# Reading an Interface Through Single Changes: A Binder for an Alpha/Beta Hydrolase

The target is an alpha/beta hydrolase from Actinomycetes, possibly one domain of a longer protein.

Target sequence: MSERHVVIAPGGRYGPSAPLLFYPGEAAERRGAVVHPIDWEYPLDTPADRRVPWVHERVAPVLDEAGPGALVVGKSLGTLSAPLAADRELPAVWLTPLLTEAPCVEGLRRATAPFLLVGGTADKLWVGDLARELTPYVLEIEGADHGMFLPGPLSESAAVLGQVVAAVETFLDDVVWP

Starting binder sequence: MAEELVARMPNDEEAEKLIEELKERVKSASLEEKEELKAAVAKLIRFANKNGFSKEIARKLWELYVSLISSISKEQ

Structure prediction before any mutation:
């Protein structure tokens, strides 16, 4: 039970090489994990009732490959993987989660493994009171949008990324892989 | 610092008292002291998880930790 695996479930237009996903993957890899990045092209015209099946059909096989105990890192669309993580008792990091989407929230409510939620107060899909209800592990950035950008100088948005990475590293070191 | 703090939280009740004390220290802490507290609180998070403290204590330690991250970021 010592081999570590991470599955990266990206956004619809936010790939596994983009910073909010790349840095958590690197943080896990530096801790000896095998990183399984999913890279997809999400059809923007996907009907609402087909979004969850679309995501699950692509994430589930990779979770099967990574095995029990894998960490799931998801961003936006990829957070529709929350039911899969819950049903498989997998720990998770959910970045800019879709807290306005019932399937995501239902998965988060039934999770038994620890998970971290990261979001910004300027993201319309983020519901801060709900996040705090769902898990003790929350990083909420005042003014950050769905990309975790702040208005103003870009260097301040880079500092947000630093805070996200610090929280992820501590979550890995002290909660997931203590 | 973390070894001394760990000794002061044998249970949830004492952990809560310690966490409230640390919140007060953060209010007047220098940047250097905040960095030391951040490292110590991370170790308290690990200790609490390994020793079966409640979700409430886990939440309070995590909240203190992320408040330190934010505070340090604002001073840079």
């Amino acid at each position: 039970m010592s081999e570590r695996h991470v599955v990266i479930a990206p956004g619809g237009r936010y790939g596994p090489s983009a910073p909010l996903l790349f840095y958590p993957g690197e943080a896990a890899e530096r801790r000896g994990a095998v990183v399984h990045p999913i890279d997809w092209e999400y059809p923007l015209d996907t009907p609402a009732d087909r979004r969850v099946p679309w995501v699950h059909e692509r994430v589930a096989p990779v979770l099967d490959e990574a095995g029990p105990g894998a960490l799931v890192v998801g961003k936006s669309l990829g957070t529709l993987s929350a039911p899969l993580a819950a049903d498989r008792e997998l720990p998770a990091v959910w970045l800019t989660p879709l807290l306005t989407e019932a399937p995501c929230v239902e998965g988060l409510r039934r999770a038994t493994a620890p998970f971290l939620l990261v979001g910004g107060t300027a993201d319309k899909l983020w519901v801060g009171d709900l996040a705090r209800e769902l898990t003790p592990y929350v990083l909420e950035i005042e003014g950050a949008d769905h990309g975790m950008f702040l208005p103003g100088p870009l260097s301040e948005s880079a500092a947000v990324l630093g805070q996200v990475v610090a929280a992820v590293e501590t979550f890995l070191d002290d909660v997931v892989w203590p | 610092m973390a070894e001394e703090l760990v000794a002061r939280m044998p249970n949830d009740e004492e952990a809560e008292k310690l966490i409230e004390e640390l919140k007060e220290r953060v209010k007047s802490a220098s940047l250097e002291e905040k960095e030391e507290l951040k490292a110590a609180v991370a170790k308290l998070i690990r200790f609490a998880n390994k020793n079966g403290f409640s979700k409430e204590i886990a939440r309070k330690l995590w909240e203190l930790y992320v408040s330190l991250i934010s505070s340090i970021s604002k001073e840079q």

Every structure and outcome described here is a computed prediction, and none has been tested in the laboratory.

## Trial 1: R46K

The first template is the starting design. Its R46, on the binder's third helix, lies against the target's D174 and P178, forms a salt bridge with D174 and hydrogen-bonds to the backbone of D173. The change replaces arginine with lysine, which is also positively charged.

Binding of the target by this binder after R46K is predicted to improve, so K46 enters the template. The new side chain still rests on D174 and P178, but the modelled salt bridge and hydrogen bond are gone. Lysine keeps a positive charge beside an acidic residue, yet the contacts alone do not explain the gain.

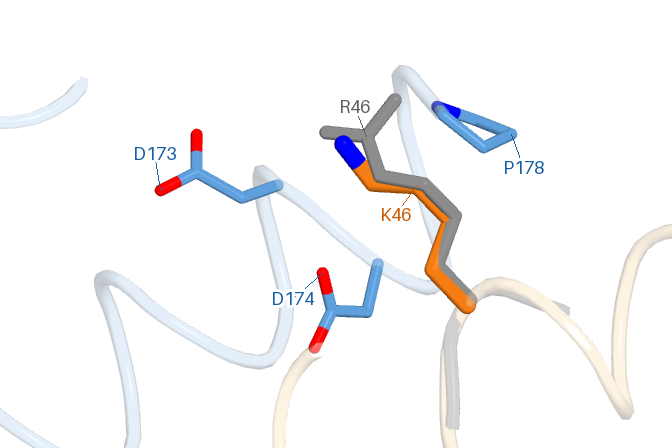
Close-up of R46K on the binder, with target residues D173, D174 and P178. Here and below, any dashes link polar atoms that lie close in one sampled model; only those that persist from model to model count as bonds in the text.

## Trial 2: K46R + I69L

Two changes are made together. K46, which touches the target's D174 and P178, returns to arginine. On the fourth helix, I69, which packs against the target's Q163, A166 and A167, becomes leucine, a side chain of the same size but different branching.

With K46R + I69L applied, binding to the target is presumably maintained, and the template stays as it was. R46 touches the same two residues as K46 did, while L69 keeps Q163 and A166 but not A167. The binder's N49 also gains a hydrogen bond to the target's Y137. Two changes that offset each other would look the same as two that do nothing, and this trial cannot tell them apart.

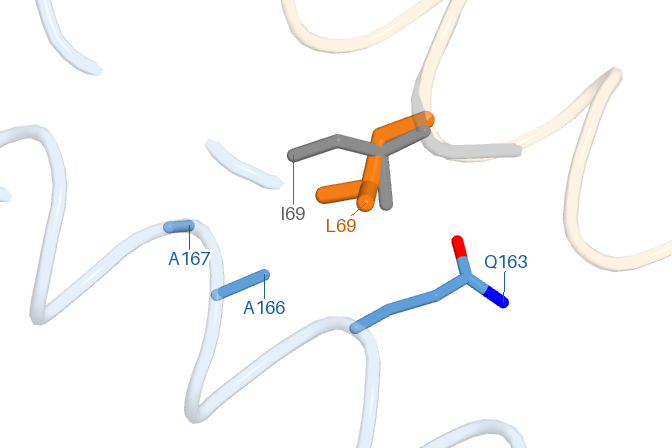
Close-up of I69L on the binder, with target residues Q163, A166 and A167.

## Trial 3: K50H

K50 sits one helical turn beyond K46 on the third helix, and its side chain lies against the target's P178. The change puts histidine there, which is shorter, aromatic and usually less charged.

The K50H variant of the binder is predicted to engage the target less strongly than the template does, and the change is dropped. H50 still touches P178, so the contact list does not account for the loss. A weaker positive charge near the target's acidic D173 and D174 is one possible reason.

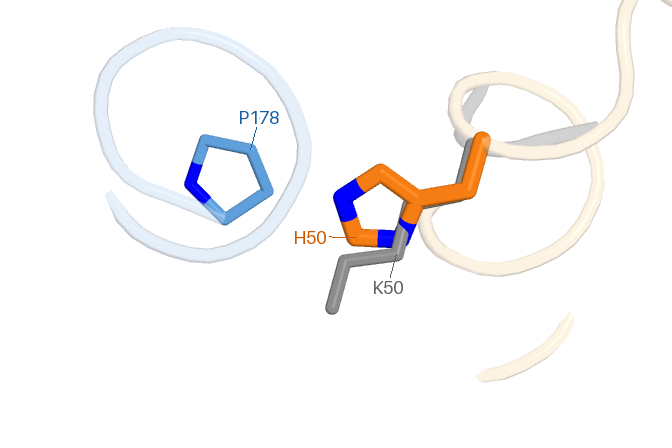
Close-up of K50H on the binder, with target residue P178.

## Trial 4: R59V

R59 lies near the start of the fourth helix. It packs on the target's P136 and hydrogen-bonds to the backbone of R132 and T135. Valine, the replacement, is short and nonpolar.

Judged against the template, the R59V variant's predicted hold on the target is far looser, and R59 stays. V59 still touches P136, but both hydrogen bonds are gone. A valine side chain cannot form such bonds, which probably contributes to the loss.

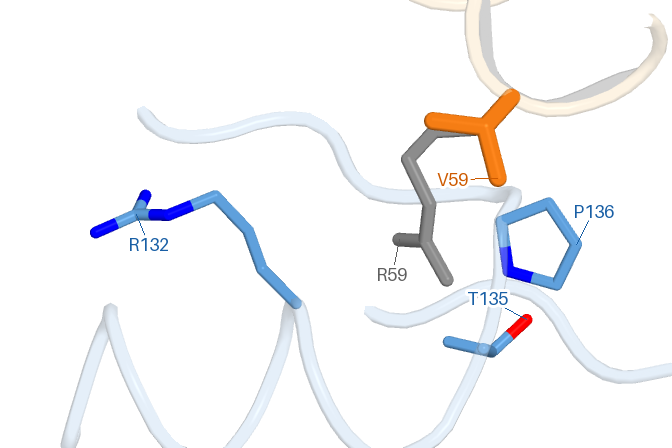
Close-up of R59V on the binder, with target residues R132, T135 and P136.

## Trial 5: Y65P

Y65, in the middle of the fourth helix, packs on the target's T170 and hydrogen-bonds to it. The change substitutes proline, which is smaller, lacks the hydroxyl group and fits poorly inside a helix.

The effect of Y65P on binding is predicted to be strongly negative, and the template is unchanged. The model no longer places the binder on the target with any confidence, so there are no new contacts to read. Proline probably disrupts the helix that carries much of the interface, a cost beyond the lost tyrosine.

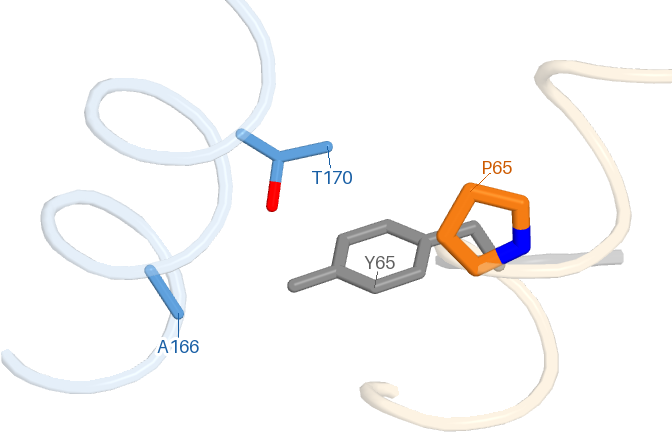
Close-up of Y65P on the binder, with target residues A166 and T170.

## Trial 6: S70H

S70, also on the fourth helix, is at the edge of the contact area, with only a marginal approach to the target's Q163. Histidine brings a much larger, polar ring to this spot.

The interaction between the target and the S70H variant is expected to suffer badly, and S70 is kept. This happens even though H70 gains a hydrogen bond to Q163. Next to it, the binder's I69 loses its contact with the target's A166. The bulkier ring may be disturbing its neighbour's packing, at a price one new hydrogen bond does not repay.

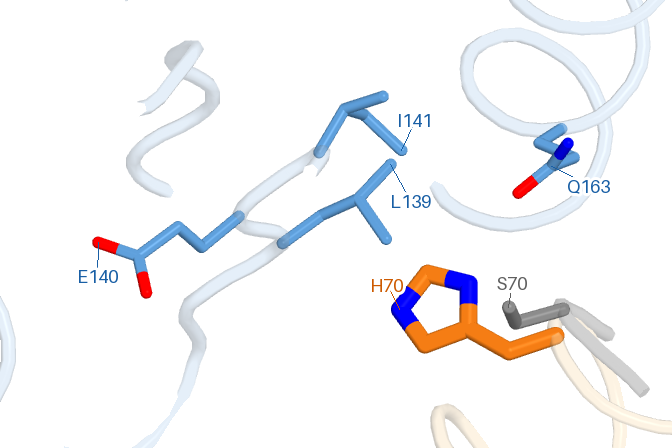
Close-up of S70H on the binder, with target residues L139, E140, I141 and Q163.

## Trial 7: R59Q

Position 59 is changed again, this time to glutamine. The template's R59 packs on the target's P136 and hydrogen-bonds to the backbone of R132 and T135. Glutamine is shorter and uncharged, but it is still polar and fairly long.

Binding of the target by this binder after R59Q is predicted to remain comparable, and the template keeps arginine. Q59 holds on to P136 and to the hydrogen bond with the backbone of R132, losing only the one to T135. Retaining a polar contact may be what separates glutamine from valine here, and a positive charge does not seem essential.

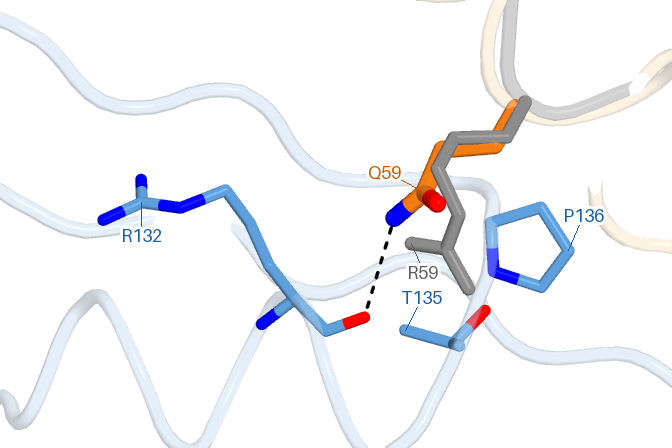
Close-up of R59Q on the binder, with target residues R132, T135 and P136.

## Trial 8: A42K + W62Y

A42, on the third helix, comes only marginally close to the target's T170 and D174, and it becomes lysine. W62, on the fourth helix, packs on the target's L116, Y137, A167 and F171 and hydrogen-bonds to the backbone of V138. It becomes tyrosine, a smaller aromatic residue.

With A42K + W62Y applied, binding to the target is presumably much reduced, and neither change is kept. No reliable placement on the target is predicted, so the new side chains cannot be assigned contacts. The smaller ring at 62 and the long, charged chain at 42 are both plausible causes, and the trial does not separate them.

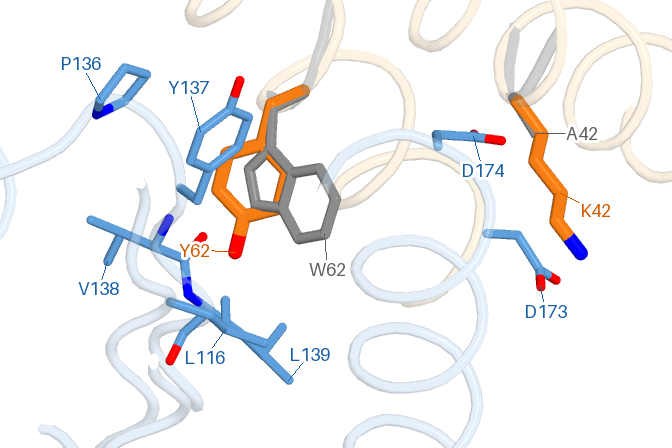
Close-up of W62Y and A42K, with the variant laid onto the earlier design's pose, and target residues L116, P136, Y137, V138, L139, D173 and D174.

## Trial 9: A58G

A58, near the start of the fourth helix, makes only slight contact with the target's P136 and Y137. Glycine removes its single methyl group.

The A58G variant of the binder is predicted to engage the target far less strongly than the template does, so alanine remains. G58 still comes near P136 but no longer Y137, and the binder's K46, on the other helix, loses its contact with P178. So little direct contact is lost that the cause is probably indirect: glycine makes a helix more flexible.

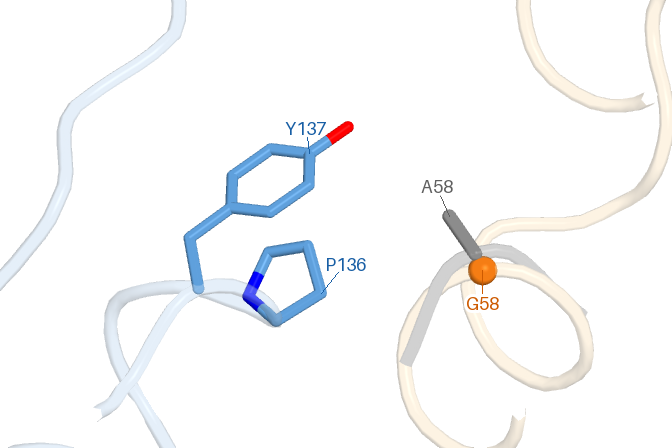
Close-up of A58G on the binder, with target residues P136 and Y137.

## Trial 10: I69L

The leucine of the second trial is now tried by itself, with K46 left in place. The template's I69 packs on the target's Q163, A166 and A167.

Judged against the template, the I69L variant's predicted hold on the target is firmer, and L69 is carried forward. It touches Q163 and A166 but not A167, so the gain does not come from a longer list of contacts. Leucine's different branching may simply suit this nonpolar patch better. Set beside the second trial, the result suggests that returning to R46 had cancelled the benefit.

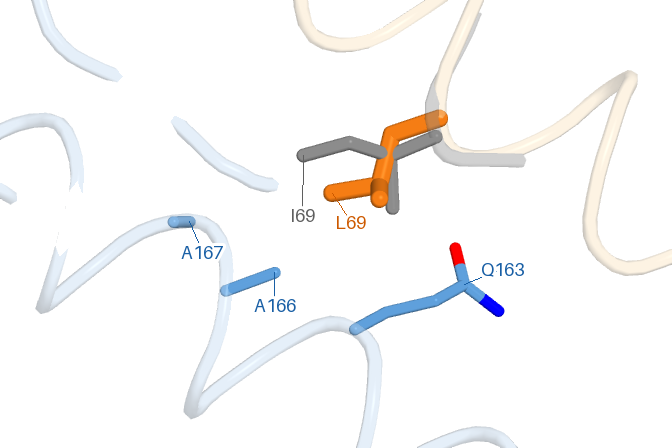
Close-up of I69L on the binder, with target residues Q163, A166 and A167.

## Trial 11: W62F

W62 is now changed alone. It packs on the target's L116, Y137, A167 and F171 and hydrogen-bonds to the backbone of V138. Phenylalanine stays aromatic but is smaller and has no hydrogen-bonding group.

The effect of W62F on binding is predicted to be negative, and tryptophan stays. F62 touches L116, Y137 and V138 but loses A167, F171 and the hydrogen bond. Nearby, the binder's A58 gains Y137 and L69 gains A167, while K55 loses P136 and S73 loses its hydrogen bond to Q163. The smaller, wholly nonpolar ring probably fills the site less well.

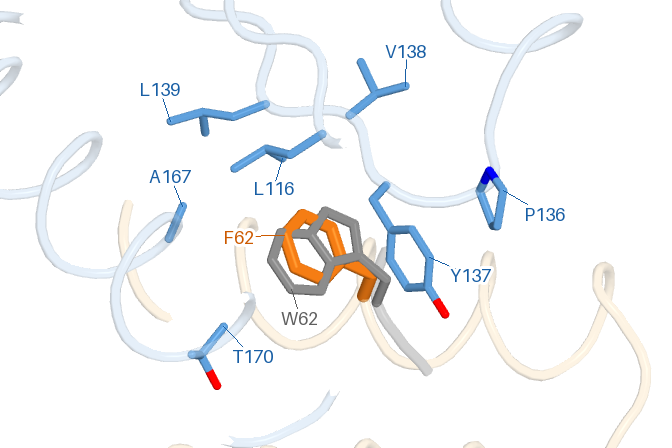
Close-up of W62F on the binder, with target residues L116, P136, Y137, V138, L139, A167 and T170.

## Trial 12: W62Q + S73L

Two positions on the fourth helix change together. W62, with the contacts just described, becomes glutamine, which is polar and not aromatic. S73, which packs on the target's Q163 and hydrogen-bonds to it, becomes the larger, nonpolar leucine.

The interaction between the target and the W62Q + S73L variant is expected to suffer badly, and the template stands. The binder has no dependable predicted position on the target. Losing the aromatic ring from a largely nonpolar site is a likely contributor, but the share owed to S73L remains unknown.

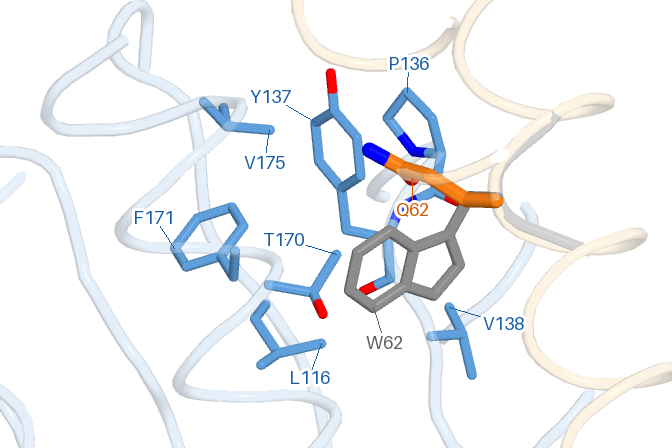
Close-up of W62Q, with the variant laid onto the earlier design's pose, and target residues L116, P136, Y137, V138, T170, F171 and V175.

## Trial 13: R59N

Position 59 is changed to asparagine, which carries the same amide group as glutamine on a shorter chain. The template's R59 still packs on P136 and hydrogen-bonds to the backbone of R132 and T135 of the target.

Binding of the target by this binder after R59N is predicted to deteriorate markedly, and R59 is retained. N59 packs on P136 and hydrogen-bonds to that residue's backbone, but it loses the bonds to R132 and T135. As glutamine was tolerated, side-chain length appears to matter along with polarity.

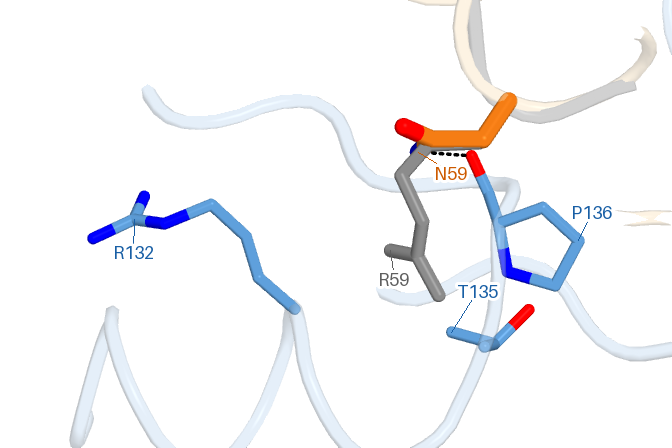
Close-up of R59N on the binder, with target residues R132, T135 and P136.

## Trial 14: A42S + Y65W

A42, marginally close to the target's T170 and D174, becomes serine, which adds a small hydroxyl group. Y65, which packs on T170 and hydrogen-bonds to it, becomes tryptophan, a larger aromatic residue.

With A42S + Y65W applied, binding to the target is presumably enhanced, and both changes join the template. S42 hydrogen-bonds to D174. W65 gives up the hydrogen bond to T170 but packs on A166, A167 and T170, while the binder's S73 loses its hydrogen bond to Q163. The wider nonpolar contact and the new polar one could each help, and the trial does not divide the credit.

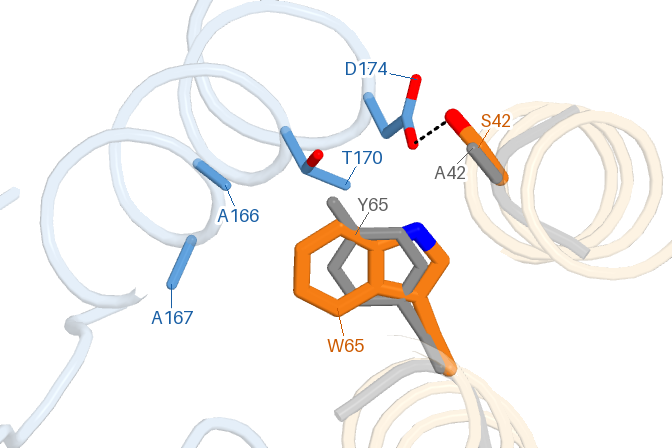
Close-up of Y65W and A42S on the binder, with target residues A166, A167, T170 and D174.

## Trial 15: W62F + L69T

W62 in the current template packs on the target's L116, Y137, A167, T170 and F171 and hydrogen-bonds to the backbone of V138. It becomes phenylalanine. L69, which packs on Q163 and A166, becomes threonine, which is smaller and partly polar.

The W62F + L69T variant of the binder is predicted to engage the target less strongly than the template does, and neither change is kept. F62 touches only L116, Y137 and V138, and T69 makes no lasting contact. The binder's A58 gains Y137, while K55 loses P136. Reduced nonpolar packing at both positions fits the result, though their shares cannot be separated.

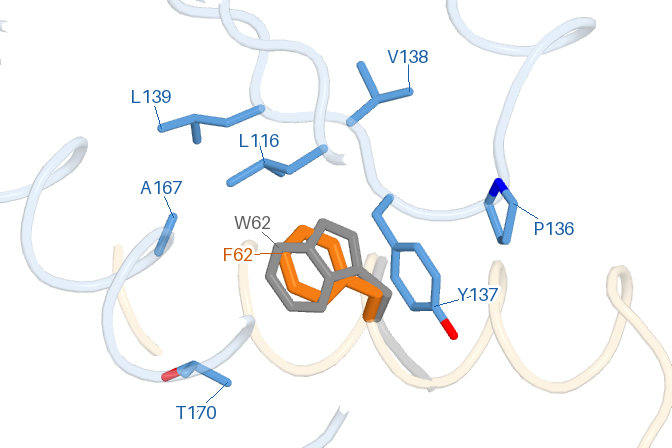
Close-up of W62F on the binder, with target residues L116, P136, Y137, V138, L139, A167 and T170.

## The Final Design

The best design is the template left by trial 14. It differs from the start by A42S, R46K, Y65W and I69L, and its predicted binding is far better than that of the starting design.

Final binder sequence: MAEELVARMPNDEEAEKLIEELKERVKSASLEEKEELKAAVSKLIKFANKNGFSKEIARKLWELWVSLLSSISKEQ

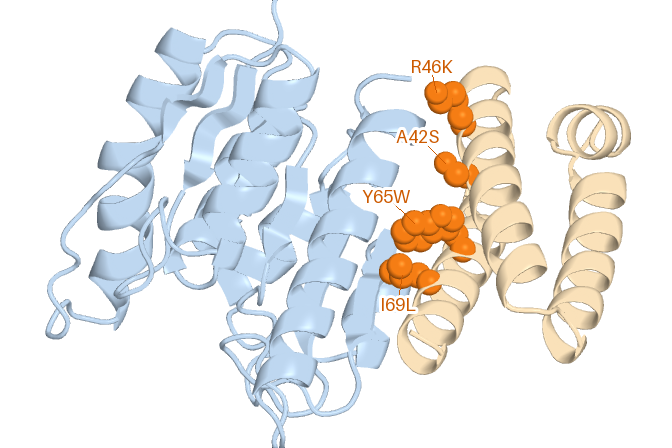
The whole final complex, with the target in pale blue, the binder in pale orange and the side chains that differ from the start as orange spheres.

## What This Target Wants from a Binder

The predictions favor a fourth helix that presents a nonpolar, largely aromatic face to the target. Position 62 is central. Tryptophan there reaches L116, Y137, A167, T170 and F171 and hydrogen-bonds to the backbone of V138. Phenylalanine alone is predicted to be worse, while tyrosine and glutamine failed only in company with other changes. Position 65 appears to suit a broad aromatic residue, though tryptophan's gain came together with A42S; proline is to be avoided. Position 69 favors leucine over isoleucine, and threonine was tried only alongside W62F.

At position 59, the predictions favor a long polar side chain: arginine and glutamine are comparable, while valine and asparagine are much worse. Positions 58 and 70 show that residues with little contact can still matter, since glycine at the first and histidine at the second are both costly.

On the third helix, facing D174 and P178, lysine is favored at positions 46 and 50. Position 42 accepts a small serine that can hydrogen-bond to D174, whereas lysine there was tested only with W62Y. Position 73 is less settled: serine lies against Q163, and leucine was tried only alongside W62Q.

More contacts did not always mean a better prediction. R46K and I69L each gained while touching less, and S70H lost ground despite a new hydrogen bond. The predictions favor keeping the helices intact and the nonpolar face well filled over adding single polar contacts at its edge.